How can a nanobody grip a site where greasy side chains sit among charged ones? On this MoaD/ThiS family protein from Bacteroidota, the strands present isoleucine and alanine alongside arginine and aspartate, while the loops add methionine, asparagines, prolines and phenylalanine.

Target sequence: MSVSVHYHGILADIAHRFSETYEVVSSTENLLQQLYEKYPEAKKYVFRIALNNCMISDNSKVSDGDTIDLIPPFPGG

Starting nanobody: QVQLVESGGGLVQVGGSLRLSCVVSGSTFSGAWVGWYRQAPGKRREMVADILPDGKAFYAGSVKGRFTISRDNAKKTSYLQMNNVKPEDTGVYYCRLYNYGDYWGQGTQVTVSS

Predicted starting complex, target first:
């Protein structure tokens, strides 16, 4: 299973990259848990989640080949 | 001072198309986030689409595949192309500019007739 995660604004600075692949992601909530384990500083920030370019507000299923964008409410610069 | 002027609203038949425009003055545009929101009577204002400075676009699930947001940095303008419109698309459409400040236009009415 391969999920592309794209980091925007300050999140790209925290991760030191614009994107990376996660191999086992069952849901957007599960992705957030993995994100916070890998990048604890991300917990300081509020951000929005897009699943395949669709903004979501609830926990959503994630499938192989999905793209997730993590988007802060303010441009990170 | 920053001004956002929406245009292109009006009456459109179910299944039809309409293009909205948002012209921005008094602010830097090319580095700004641009969004389109809508509000139907008795409902909360909801996100329709966002476009980032690099041109990457994001959509509400209810409009994905039917609407397209775009920007022309040279004209300081964002467009919302509305295709295959439905009665639930009726509402006032607002442009939002987000940079060092958070700015809203006055809105343009879209009415979808059955």

Numbering runs sequentially along each chain, without an antibody scheme. Initially, the binder's Trp33 and Tyr98 lie against the target's proline-rich loop, Phe58 covers a patch around target Ile71, and Asp50 and Lys56 form salt bridges with target Arg48 and Asp69, respectively.

All structures here are predicted, and every binding verdict is computed from them rather than measured. Each round makes swaps in the parent sequence, the best binder so far.

## Round 1

Problem: Would Tyr98 to Lys be a step backward for this binder?

Solution: No, a predicted step forward. This CDR3 residue keeps target Phe74 and trades Pro75 for Gly77, perhaps because flexible lysine reaches the chain's end more easily. The swap is kept.

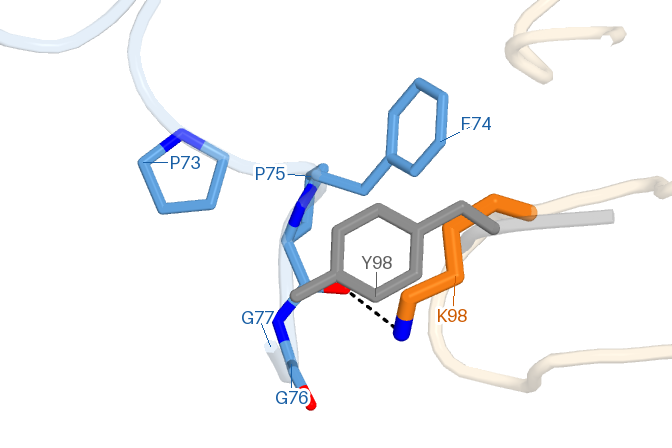
Tyr98 to Lys, with the old side chain gray, the new one orange and target Pro73 through Gly77 blue. In every panel, a dashed line is a polar contact in that particular model; the text counts only contacts that most of the models share.

## Round 2

Problem: How would Gly101 to Asp change engagement with the target?

Solution: Modelled engagement is about the same. Neither residue makes a lasting contact from this CDR3 position, and the parent sequence stays.

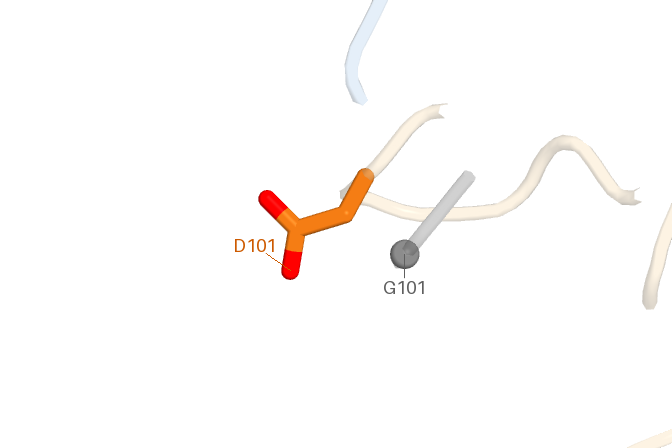
Gly101 to Asp, with no target residue near enough to draw.

## Round 3

Problem: Predict the effect of Trp33 to Tyr and Phe58 to Lys on complex formation.

Solution: It is predicted to be strongly disfavoured, with no reliable pose. In the parent sequence, CDR1's Trp33 meets target Ile71 and Phe74, while CDR2's Phe58 covers target Ala50, Asn53, Met55, Asp69 and Ile71. Burying lysine there may be costly, though neither swap is isolated. Both are dropped.

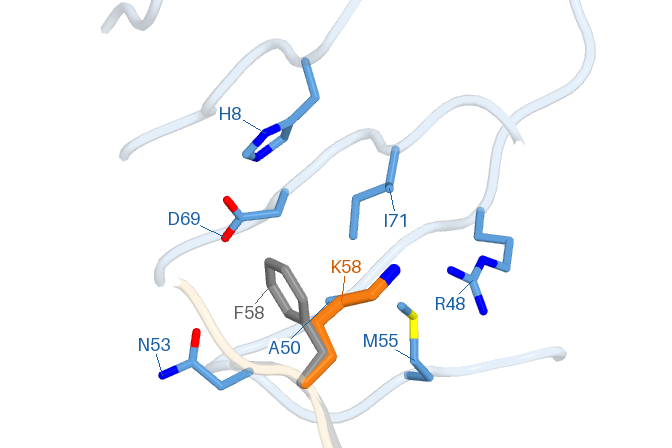
Phe58 to Lys, laid onto the earlier pose near target Ala50, Met55 and Ile71.

## Round 4

Problem: Would Lys56 to Leu with Lys98 to Trp be a step backward?

Solution: Yes, predicted binding worsens sharply, and the binder's placement becomes uncertain. Leucine cannot keep CDR2's salt bridge to target Asp69, and tryptophan may crowd target Phe74. Either could be responsible, and neither is kept.

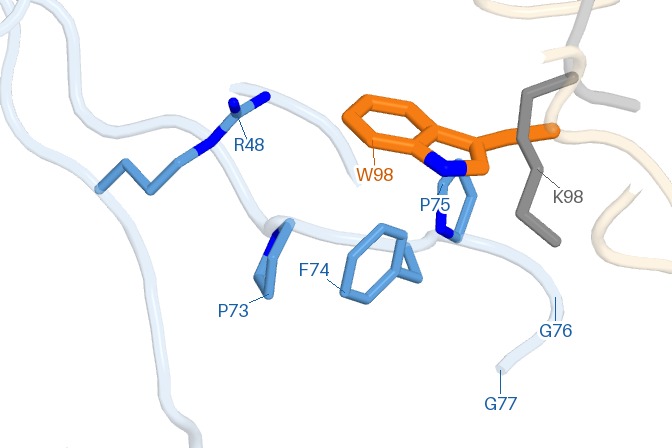
Lys98 to Trp near target Arg48, Phe74 and Gly77.

## Round 5

Problem: How would Phe58 to His change engagement?

Solution: It greatly weakens modelled engagement, leaves no dependable pose and is discarded. The smaller, more polar ring probably covers target Ala50, Met55 and Ile71 less well than phenylalanine.

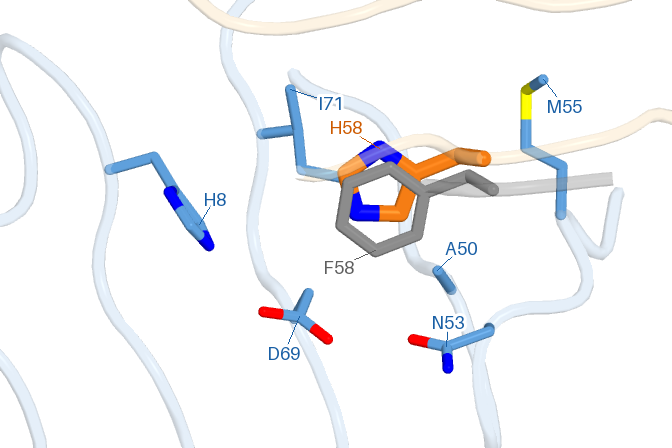
Phe58 to His near target Ala50, Met55 and Ile71.

## Round 6

Problem: Predict how Trp33 to Phe and Asp102 to Phe affect complex formation.

Solution: It is predicted to be favoured. Phe33 retains target Ile71 and Phe74 and adds Pro73 and Pro75, suggesting a closer fit to the loop. Binder Lys98 also gains a hydrogen bond to the target's Pro73 backbone. CDR3 position 102 has no steady contact before or after, but the credit cannot be divided. Both swaps carry forward.

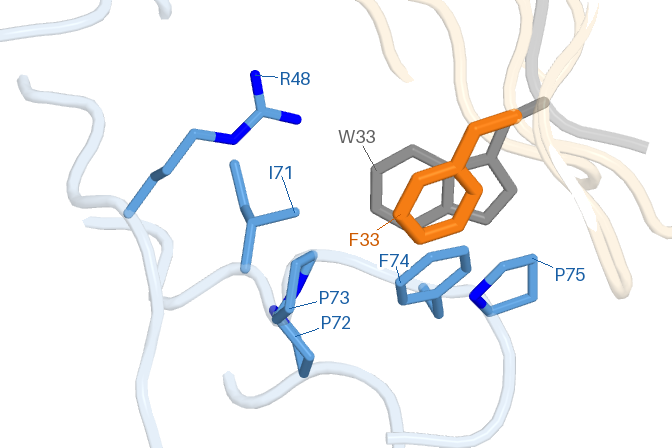
Trp33 to Phe beside target Ile71 through Pro75.

## Round 7

Problem: Would Gly101 to Gln set the binder back?

Solution: No, the prediction is more like standing still. Glutamine only grazes target Phe74, as glycine does, and the parent sequence stays.

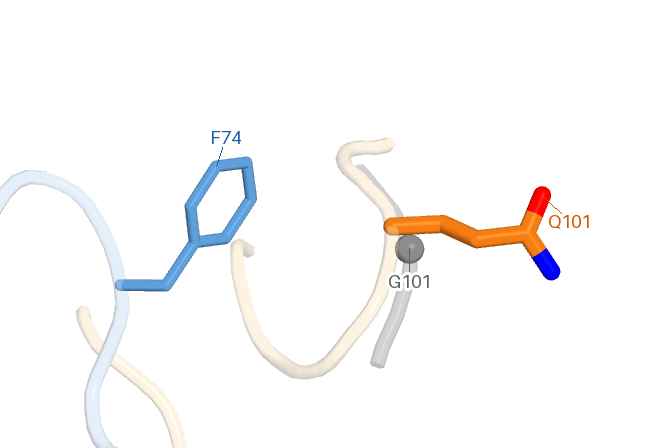
Gly101 to Gln beside target Phe74.

## Round 8

Problem: How would Gly31 to Phe, Phe33 to Arg and Phe58 to Tyr change engagement?

Solution: Predicted engagement falls steeply, with no convincing pose. Gly31 in CDR1 merely brushes target Pro75, but both original phenylalanines cover largely nonpolar surface, including target Ile71. A charge or hydroxyl may be unwelcome there, though the causes cannot be separated. All are dropped.

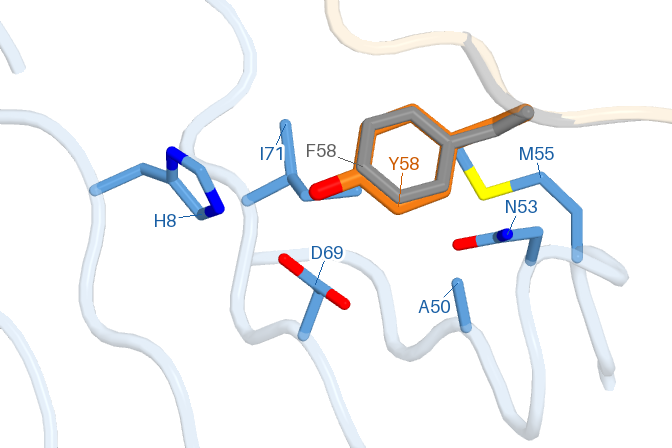
Phe58 to Tyr, laid onto the earlier pose near target Met55, Asp69 and Ile71.

## Round 9

Problem: Predict the effect of Gly31 to Met, Phe33 to Met and Ala57 to Asn on complex formation.

Solution: It is predicted to be heavily disfavoured, and no clear pose emerges. Gly31 and CDR2's Ala57 only skim target Pro75 and Asn53, respectively. Larger residues might crowd those spots, or Met33 might replace a flat ring poorly. None is kept.

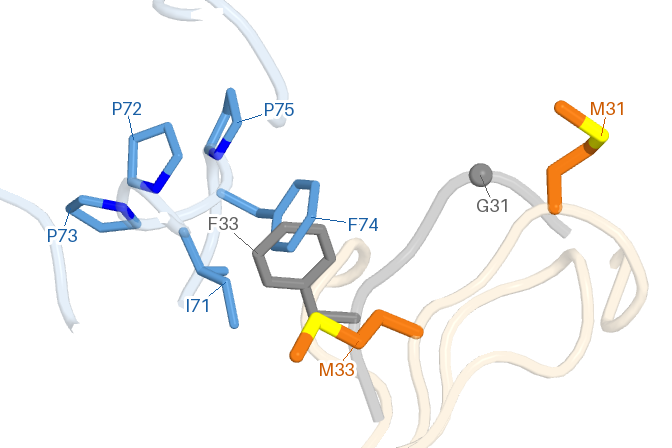
Phe33 to Met and Gly31 to Met near target Ile71 through Pro75.

## Round 10

Problem: Would Gly101 to Asp be a step backward for the current parent sequence?

Solution: No, a computed step forward, and it is kept. The contacts do not explain why: position 101 still just grazes target Phe74, while binder Lys98 loses its hydrogen bond and sits near the like-charged target Arg48. The same swap is neutral in round 2, so its effect seems to depend on the surrounding sequence.

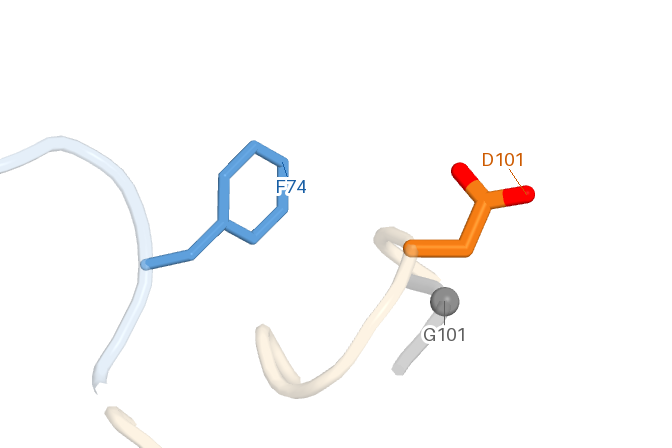
Gly101 to Asp beside target Phe74.

## Round 11

Problem: How would Asp101 to Tyr change engagement?

Solution: It weakens predicted engagement severely, so Asp101 stays. Only a glancing contact with target Phe74 disappears, too little to explain the drop.

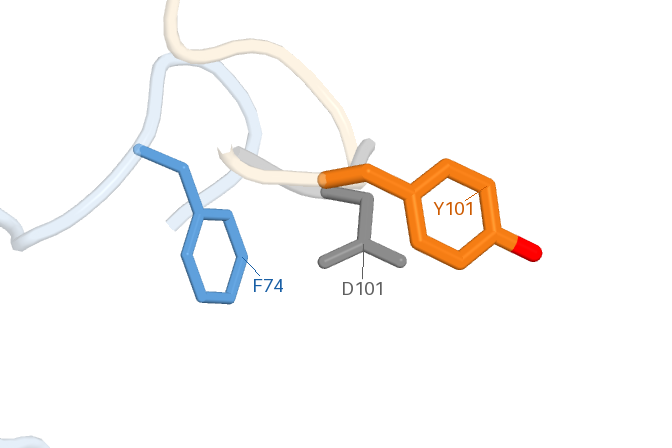
Asp101 to Tyr near target Phe74.

## Round 12

Problem: Predict how Ala32 to Ile and Leu52 to His affect complex formation.

Solution: It is predicted to be strongly disfavoured, without a trustworthy pose. CDR1's Ala32 lightly touches target Pro75, and CDR2's Leu52 rests on target His8. Added bulk at the first or polarity at the second could spoil the fit. Both swaps are dropped.

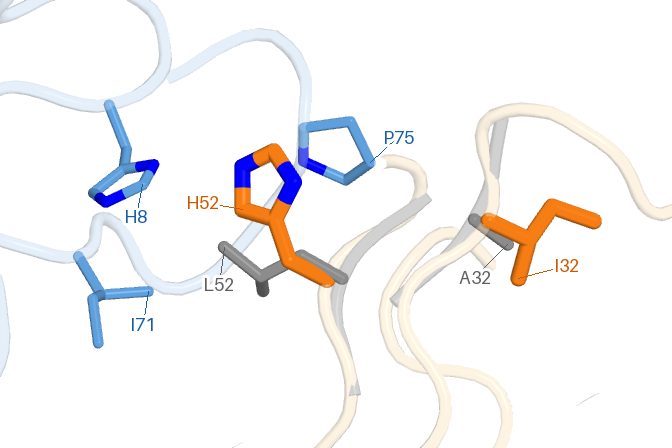
Leu52 to His and Ala32 to Ile, laid onto the earlier pose near target His8, Ile71 and Pro75.

## Round 13

Problem: Would Lys56 to Tyr with Phe58 to Val be a step backward?

Solution: Yes, expected binding is far worse and the pose is uncertain. Tyrosine lacks the charge that pairs with target Asp69, and valine is probably too short to span target Met55 and Ile71. The parent sequence stands.

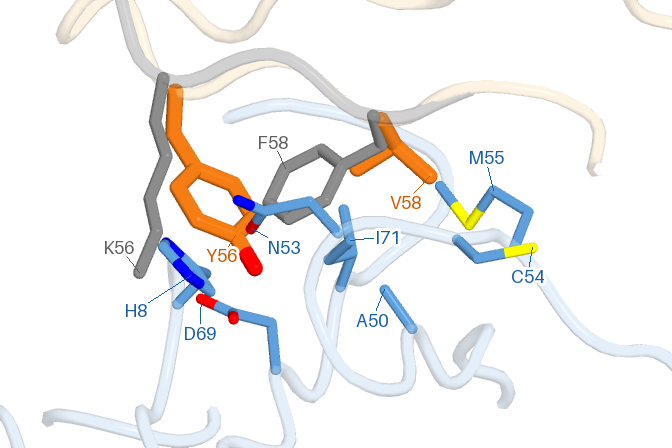
Phe58 to Val and Lys56 to Tyr, laid onto the earlier pose near target Met55, Asp69 and Ile71.

## Round 14

Problem: How would Ala32 to Trp, Phe33 to Thr and Lys56 to Asn change engagement?

Solution: Modelled engagement is much weaker, with no settled placement. The swaps add bulk near target Pro75, remove the ring against that loop and neutralise the partner of target Asp69. Any could contribute, and all are discarded.

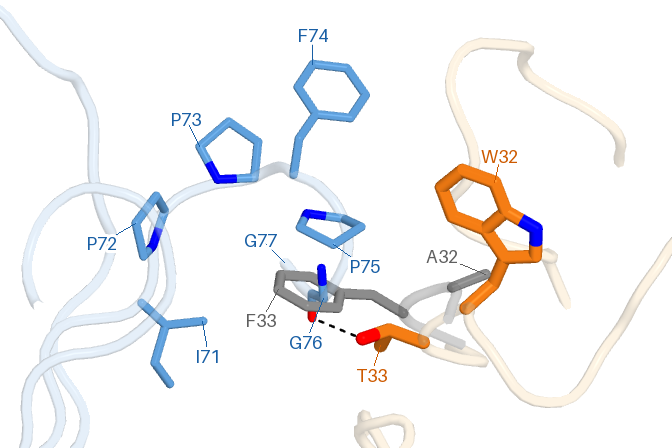
Phe33 to Thr and Ala32 to Trp near target Ile71 through Gly77.

## Round 15

Problem: Predict the effect of Phe33 to Tyr, Lys98 to Ala and Asn99 to Tyr on complex formation.

Solution: It is predicted to be favoured. Tyr33 preserves phenylalanine's contacts, Ala98 keeps target Phe74 without a positive charge beside Arg48, and CDR3's Tyr99 rests on target Pro75, which asparagine only brushes. Target Arg48 gains a hydrogen bond from binder framework Tyr37, although binder Arg96 now brings a like charge close. Better packing and the new bond may explain the shared gain. All three swaps carry forward.

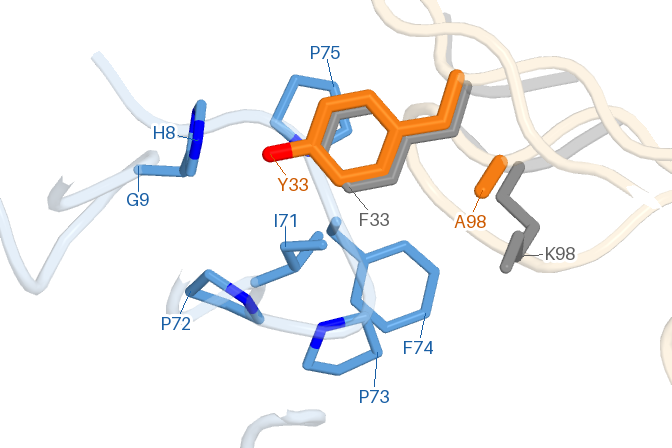
Phe33 to Tyr and Lys98 to Ala beside target Ile71 through Pro75.

## Round 16

Problem: Would Lys56 to His be a step backward?

Solution: Yes, predicted binding worsens. The salt bridge to target Asp69 gives way to faint contact with Asp69 and His8, probably because histidine is shorter and mostly neutral. A new hydrogen bond from binder Tyr33 to the target's Phe74 backbone apparently fails to compensate. Lys56 stays.

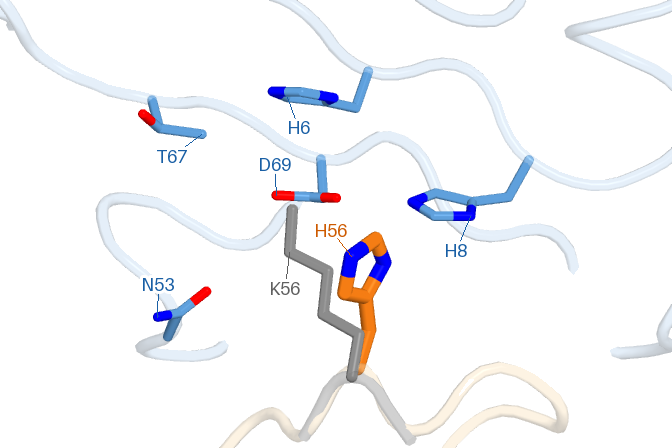
Lys56 to His near target His6, His8 and Asp69.

## What this target wants

The best design comes from round 15 and is predicted to bind far better than the start, with a confidently modelled interface. It differs by Tyr33, Ala98, Tyr99, Asp101 and Phe102.

Final nanobody: QVQLVESGGGLVQVGGSLRLSCVVSGSTFSGAYVGWYRQAPGKRREMVADILPDGKAFYAGSVKGRFTISRDNAKKTSYLQMNNVKPEDTGVYYCRLAYYDFYWGQGTQVTVSS

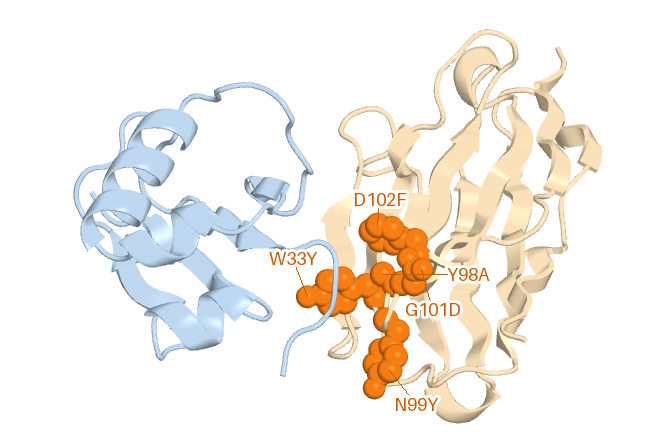
The final complex, with the target pale blue, the binder pale orange and changed side chains as orange spheres.

The predictions favour nonpolar packing flanked by matched charges. Binder Phe58 covers the patch around target Ala50, Met55 and Ile71, while Lys56 and Asp50 pair with target Asp69 and Arg48. Binder Met47 and Leu52 rest on target Met55 and His8, and binder Tyr37, Tyr59 and Lys64 add hydrogen bonds.

Along the target's Pro73 to Pro75 loop, they favour phenylalanine or tyrosine at binder position 33, accompanied in the best design by a small Ala98 and the rings of Tyr99 and Phe102, the last now lying against target Pro73 and Phe74. Binder Asp101 is preferred for reasons the contacts leave open.

The clearest swaps to avoid are histidine at binder position 56 or 58 and tyrosine at 101. Less directly, the combined swaps argue against enlarging positions 31 and 32, removing the ring at 33, or giving up Lys56 or Phe58 for anything else tried.